# Edits to a minibinder against a Hymenobacter MXAN-0049 domain protein

The starting design, a 63-residue minibinder, lays three strands and nearby loops against an Immunity MXAN-0049 protein domain-containing protein from Hymenobacter. All structures and binding outcomes here are computed, not measured.

Target sequence: MQIYKFIEDSDHYSVPFDWDDDDNNIDYVSHIVDTYFDKHQRVGDNWHPPFFGVIDPRVKVGDLGTLAGSERIVFSQRAVDVLQPLLGDSVELLPYPTEVGTYYLVNVLDVGNYLDRKQTKCREILSNGLCAGISEFVFRADLVKGKPIFRIPDSPVFRYVSDEFIAACRKHKLTGIDLEEGNKVWDSATPAG

Starting binder: KKYFVFRKGKDIYYIEAFEEDGKLHFKVYDEDDELIFEAEDVDDLDDMFKIIKEFFGVEVYEL

Modelled complex:
């Protein structure tokens, strides 16, 4: 099994968002992340986006992406239709309107101690047990098996996806995700070292 | 001392922040454990966040 960083292909694609407004739309998303995502909670009926997604004419509109190269993942309706059977309850999909239909801010609910911190190469193991300064990832294979997308507390700035997630993106030609093998952080068939 | 992380594109960076003589000192390391940025005599964490935003254009997360 293989684990990848979710990386957007920002050179060729973007997802619609309201970039021309004041900081209010970014502040709303930051509030949602601080209040719900970072606390592993569903937003549910508290989701009331004040924004309308606008196309960036400098690049193509993608199916997958992030808000400004961050952990804030966004899917198109097409991406949701393809990926939702794989994702199941691992995510909450938060709809917002755009010029080109509905897009979804993605709340990744699956978070855990999935890193093997004894075998992972860390600069330091912190007093709270987290691995700081990861130079080589080793995952706990029994815990990540069958997980399409998840978070680890050691690296909150990325979301991690399975080879099955990547394969679905390739099969259905979903755009906006960087599918390069350089984004693979771990292969269970390749020993650390 | 405190640890922070930030992302720029597909790269991750680590911040080690500690107090020295009542002021904040912080160091930024890349994935190869190489020191790429350092600042001394910083007033507090809010000033560190401003410096990181000015030089790298990103927000940080505490570990």
């Amino acid at each position: 099994m293989q684990i990848y960083k979710f990386i957007e292909d920002s050179d060729h694609y973007s997802v619609p968002f309201d970039w021309d407004d004041d900081d209010n739309n970014i502040d709303y998303v930051s509030h949602i992340v601080d209040t719900y995502f970072d606390k592993h909670q569903r937003v549910g009926d508290n989701w009331h986006p004040p924004f309308f997604g606008v196309i960036d004419p400098r690049v193509k509109v993608g199916d997958l992406g992030t808000l400004a190269g961050s952990e804030r993942i966004v899917f198109s309706q097409r991406a949701v239709d393809v990926l939702q059977p794989l994702l199941g309850d691992s995510v909450e999909l938060l709809p917002y309107p755009t010029e080109v239909g509905t897009y979804y801010l993605v709340n990744v609910l699956d978070v855990g101690n999935y890193l093997d911190r004894k075998q992972t190469k860390c600069r330091e193991i912190l007093s709270n047990g987290l691995c700081a300064g990861i130079s080589e990832f080793v995952f706990r294979a029994d815990l990540v098996k069958g997980k399409p997308i998840f978070r680890i507390p050691d690296s909150p700035v990325f979301r991690y996806v399975s080879d099955e997630f990547i394969a679905a993106c390739r099969k259905h030609k979903l755009t906006g995700i960087d599918l390069e093998e350089g984004n693979k952080v771990w292969d269970s068939a390749t020993p650390a070292g | 001392k405190k640890y922070f992380v930030f992302r720029k594109g597909k790269d991750i960076y680590y911040i080690e922040a500690f107090e020295e003589d009542g002021k904040l000192h912080f160091k930024v390391y890349d994935e190869d454990d190489e020191l790429i940025f350092e600042a001394e005599d910083v007033d507090d964490l809010d000033d560190m966040f401003k410096i990181i935003k000015e030089f790298f254009g990103v927000e940080v997360y505490e570990l």

The binder's first two strands cross the target from Glu124 and Ala132 to Val157 and Phe158, while its third meets target Arg123. Each variant is built on the incumbent, the best design so far, and compared with it. Edits always name binder residues.

## The strands and their loops

Y29F changes a tyrosine that rests against target Arg123 and hydrogen-bonds to it. The predicted verdict is an equivalent binder, so the incumbent stays. Phenylalanine keeps the packing, suggesting that the hydroxyl adds little.

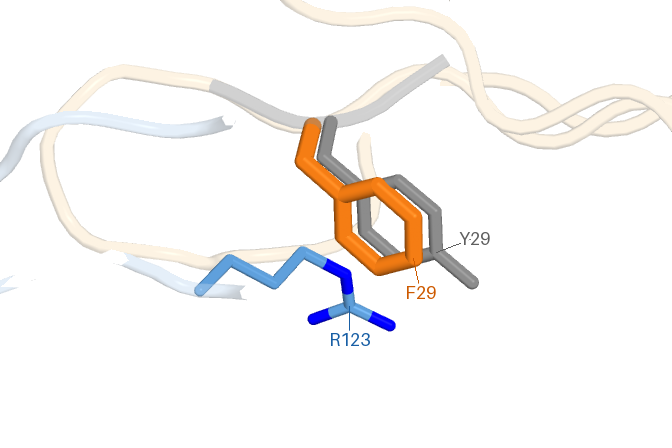
Y29F beside target Arg123, with the old side chain gray, the new one orange and target residues blue. Each close-up shows one of several predicted models, with close polar atoms joined by dashes; some don't hold up in repeat predictions, and the text doesn't count them.

G9I replaces a loop glycine that grazes target Ile7 and Phe158. Predicted affinity comes out far behind the incumbent's. No reliable pose emerges; the turn may need glycine's flexibility or small size.

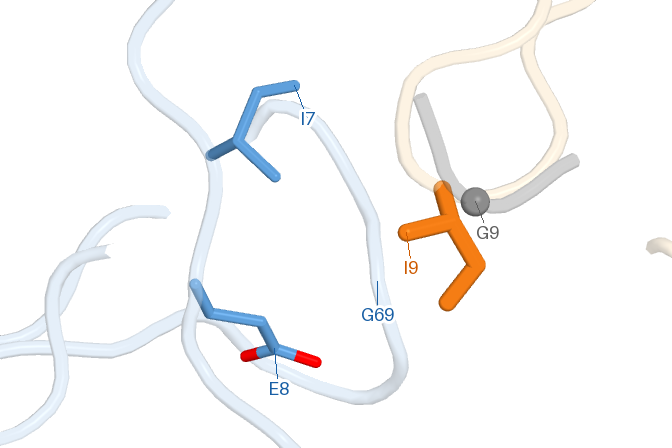
G9I overlaid on the earlier pose, near target Ile7, Glu8 and Gly69.

Y3H, Y14A and E16V come together. Binder Tyr3 lies against target Glu124, Leu126 and Ala132, Tyr14 covers target Ala132 and Gly133, and Glu16 sits near the like-charged target Glu124. The variant shows a large predicted loss of affinity and cannot be placed confidently. Shrinking both tyrosines plausibly strips away packing, though no edit is isolated.

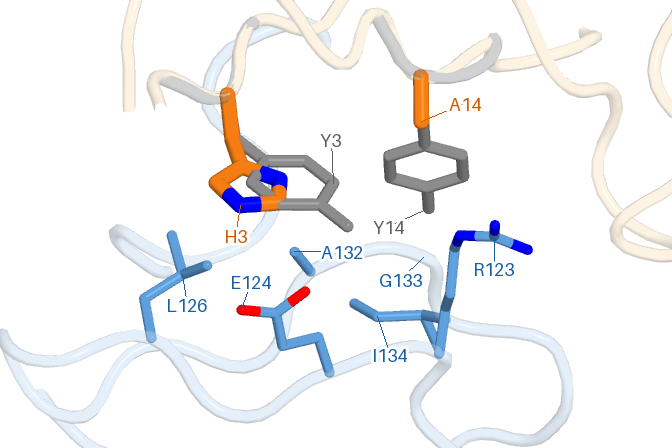
Y3H and Y14A overlaid on the earlier pose, with target Glu124, Leu126, Ala132 and Gly133.

V5N alters a valine nestled against target Pro156 and Val157. It is predicted to strongly disfavor complex formation. The pose becomes uncertain, perhaps because asparagine lacks the beta-branching that suits a strand and brings an amide to a nonpolar patch.

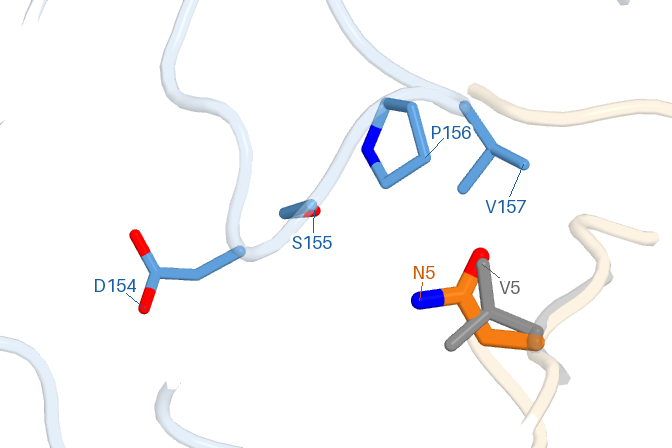
V5N overlaid on the earlier pose, beside target Pro156 and Val157.

## The rim and the Pro156 patch

D41G removes a loop side chain with no lasting target contact. Modelled binding appears unaffected, and the edit is dropped. Glycine also stays clear of the target, although elsewhere binder Glu16 gains a salt bridge to target Arg123.

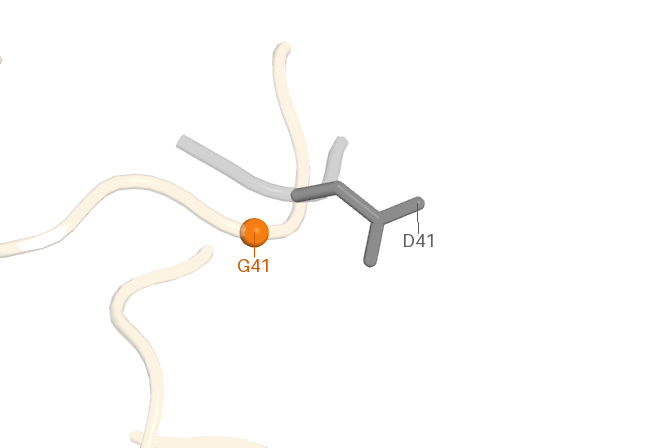
D41G, with no target residue close enough to draw.

E59R reverses the charge of another loop residue without a stable target contact. The predicted verdict is an improved binder, which becomes the incumbent. Arg59 forms salt bridges with target Asp34 and Asp38, likely exploiting an acidic helix surface that glutamate could not.

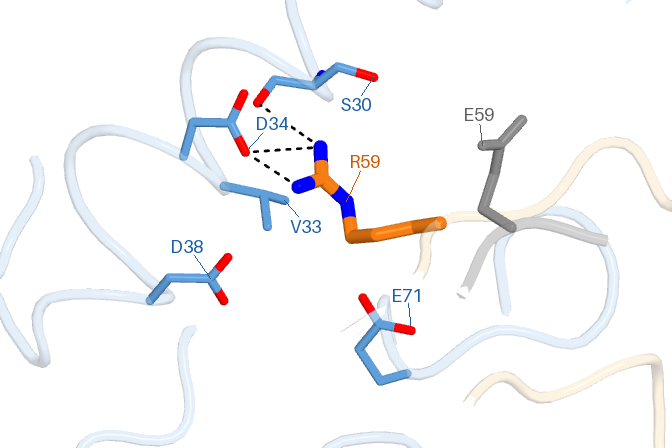
E59R near target Asp34, Asp38 and Glu71.

V5I, D30N and R59E change the valine against target Pro156 and Val157, an aspartate without steady contacts, and the arginine bridging to the helix. Computed affinity falls far behind, and no dependable pose is found. Glu59 forfeits the salt bridges, but the starting design docked with it, so crowding by isoleucine may contribute.

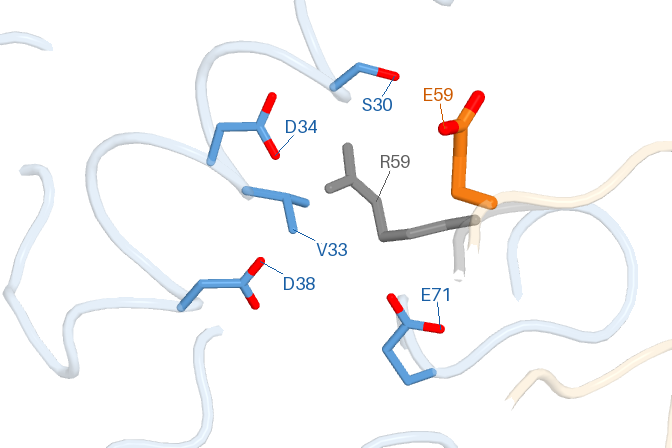
R59E overlaid on the earlier pose, near target Asp34 and Asp38.

D30N now appears alone, at that same noncontacting loop position. The variant shows no appreciable change in predicted affinity and is set aside. Asparagine makes no lasting contact either, which points to the other edits as the cause of the previous loss.

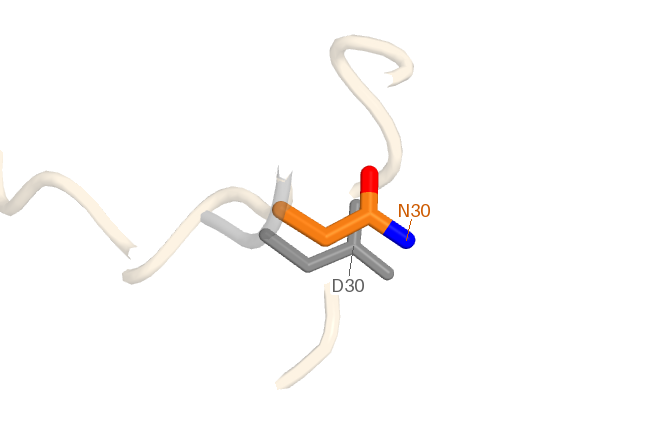
D30N, with no target residue within drawing range.

V5T, R59L and L63V alter binder Val5, Arg59 and the terminal leucine, which lies against target Leu126, Ala132 and Pro156. Together they are predicted to heavily disfavor the complex. Thr5 keeps valine's contacts, but Leu59 loses the salt bridges, and Val63 trades target Ala132 and Pro156 for Leu130 and Asp154. Those two changes are the likelier causes.

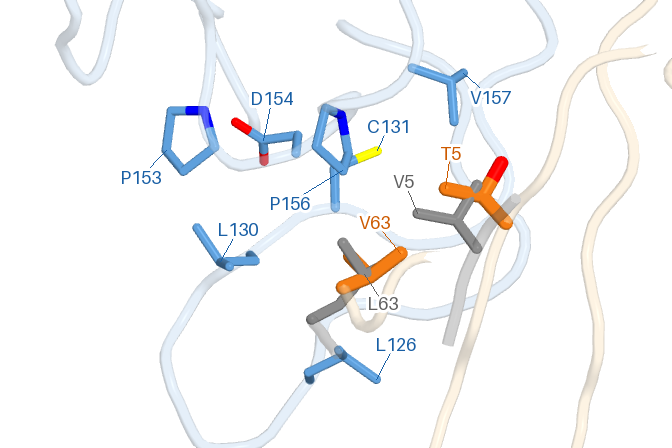
L63V and V5T among target Leu126, Leu130, Asp154 and Pro156.

## The Gly69–Ser70 loop

F6H, R7K and Y29F are combined. Binder Phe6 brushes target Val157, and Tyr29 leans on target Arg123. Binder Arg7 pairs with target Glu8 and hydrogen-bonds to the backbone of target Gly69, Ser70 and Val157. Modelled binding appears greatly diminished. Lys7 loses the Glu8 bridge and the Val157 bond, suggesting that arginine's broader guanidinium group matters, although His6 could also disturb the fold.

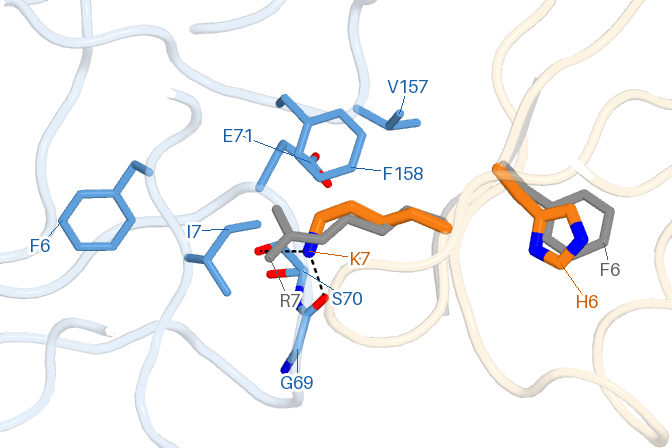
R7K and F6H with target Gly69, Ser70, Val157 and Phe158.

F6H, R7L and E31N revisit binder Phe6 and Arg7 and change a glutamate that lightly touches target Lys5. The predicted verdict is a severely impaired binder, with no trustworthy pose. Leucine cannot supply arginine's charge or hydrogen bonds, but F6H is again present, so the blame remains unresolved.

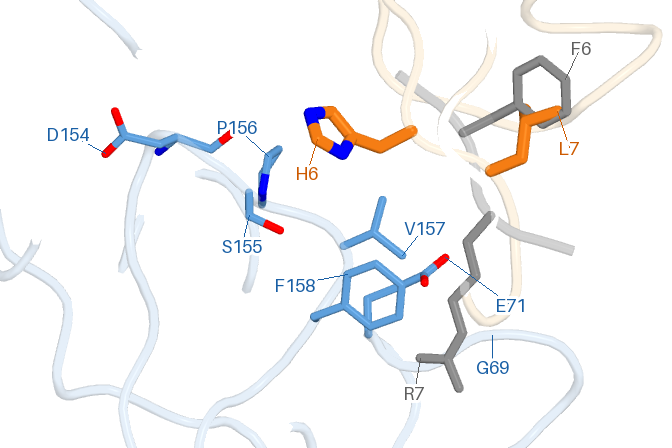
R7L and F6H near target Gly69, Glu71, Val157 and Phe158.

## The second strand and its neighbors

I12E, Y14L and Y29F replace binder residues lying against target Val157 and Phe158, Gly133, and Arg123, respectively. Predicted affinity comes out ahead, and all three edits enter the incumbent. Glu12 hydrogen-bonds to target Ser155, while Leu14 fits against target Arg123, Ala132 and Gly133. Binder Lys10 and Glu31 also gain salt bridges to target Glu180 and Lys5. Since Y29F alone made little difference, the gain probably comes from one or both second-strand edits.

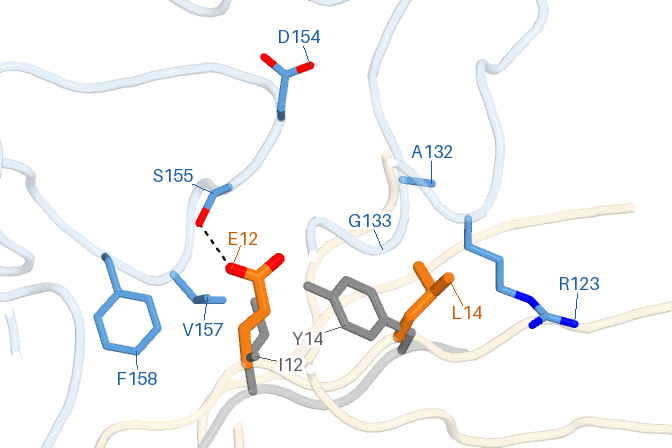
I12E and Y14L with target Arg123, Ala132, Gly133 and Ser155.

L63E puts a charged side chain where leucine meets target Leu126, Ala132 and Pro156. The variant shows a steep drop in computed affinity. Of those contacts, glutamate retains only Leu126, presumably because a carboxylate is poorly suited to this nonpolar patch.

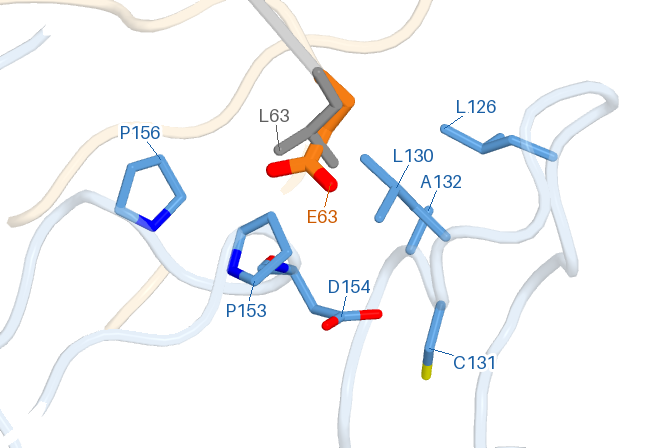
L63E among target Leu126, Ala132, Asp154 and Pro156.

K10N, L14Q and F29Q replace the lysine bridging to target Asp178 and Glu180, the leucine over target Ala132 and Gly133, and the ring against target Arg123. The set is predicted to sharply disfavor complex formation. Asn10 loses the bridges, Gln14 touches only Arg123, and Gln29 swaps packing for a hydrogen bond. Lost charge pairing and lost nonpolar contact may both count.

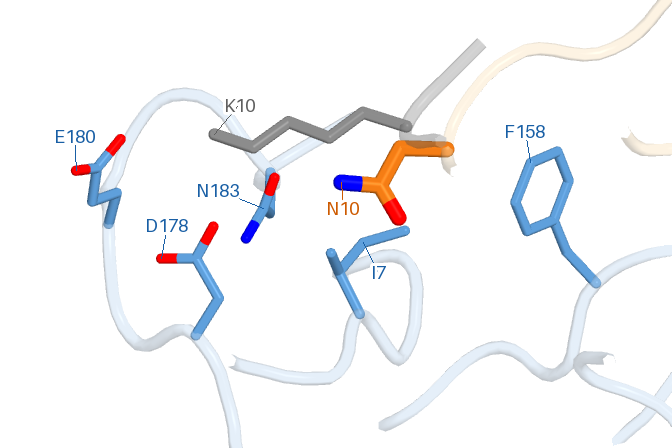
K10N near target Ile7, Asp178 and Glu180.

E12I, F29Y and F55Y change the glutamate bonded to target Ser155, the ring against target Arg123, and a helix residue with no steady contact. Modelled binding appears diminished. Tyr29 regains its hydrogen bond, but Ile12 cannot bond to Ser155, and binder Leu14 slips from Arg123 and Gly133. This supports a role for Glu12 without isolating it.

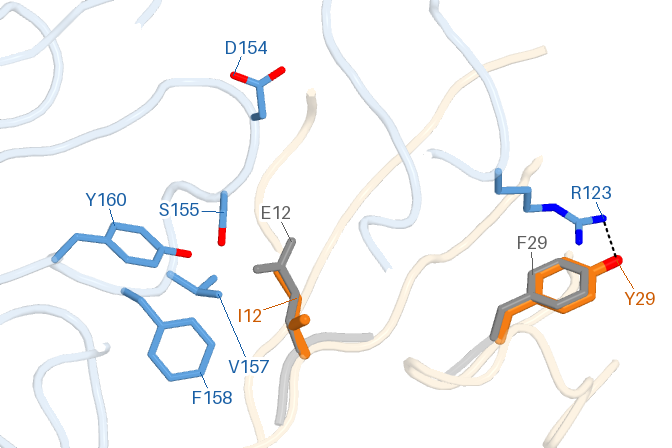
E12I and F29Y with target Arg123, Ser155 and Val157.

## The Pro156–Phe158 stretch

R7E, D11E and E12H alter the arginine bonded to target Glu8, Gly69 and Ser70, an aspartate skimming target Lys5 and Phe158, and the glutamate at target Ser155. The predicted verdict is an impaired binder. Glu7 loses the salt bridge and sits near the like-charged target Glu71, while His12 leaves Ser155 for target Lys5, Ile134, Phe137 and Phe158. These new contacts apparently fail to offset the losses.

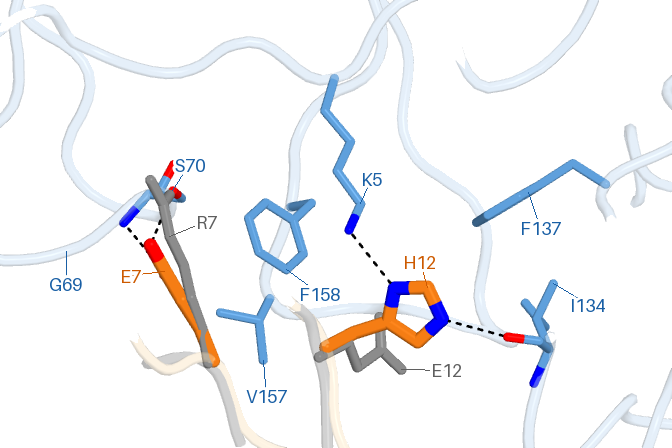
R7E and E12H with target Lys5, Ser70, Ile134 and Phe137.

F4Y, V5T and D11Y change a noncontacting phenylalanine, the valine against target Pro156, and the same peripheral aspartate. Predicted affinity comes out even, and the incumbent stands. Neither tyrosine adds a contact, and Thr5 still meets Pro156, probably because threonine closely matches valine's shape.

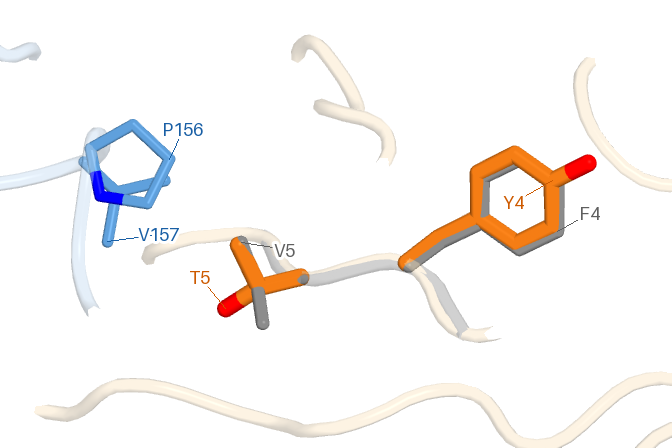
V5T and F4Y near target Pro156 and Val157.

## What the target asks of a binder

The best design carries I12E, Y14L, Y29F and E59R. Its modelled interface is confident, and it is predicted to bind far better than the start.

Final binder: KKYFVFRKGKDEYLIEAFEEDGKLHFKVFDEDDELIFEAEDVDDLDDMFKIIKEFFGVRVYEL

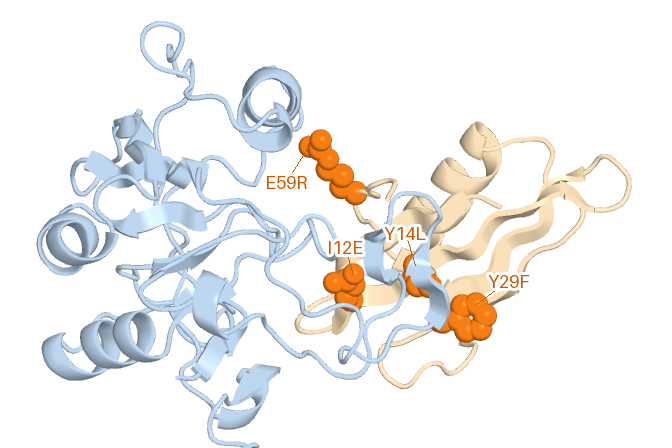
The final complex, with the target pale blue, the binder pale orange and changed side chains as orange spheres.

The predictions favor nonpolar cover over target Leu126, Ala132, Gly133 and Pro156, supplied by binder Tyr3, Leu14 and Leu63, with a small beta-branched residue at position 5. Either phenylalanine or tyrosine serves at position 29, against target Arg123.

Around this core, they favor well-matched polar groups: binder Arg59 for target Asp34 and Asp38, Arg7 for target Glu8 and the Gly69–Ser70 backbone, Lys10 for target Asp178 and Glu180, and Glu12 for target Ser155. Of these, only Arg59 is supported by a single edit.

The clearest changes to avoid, by these predictions, are isoleucine in place of binder Gly9, asparagine at position 5 and glutamate at position 63. The edits tried at binder positions 30 and 41, away from the interface, offer no predicted gain.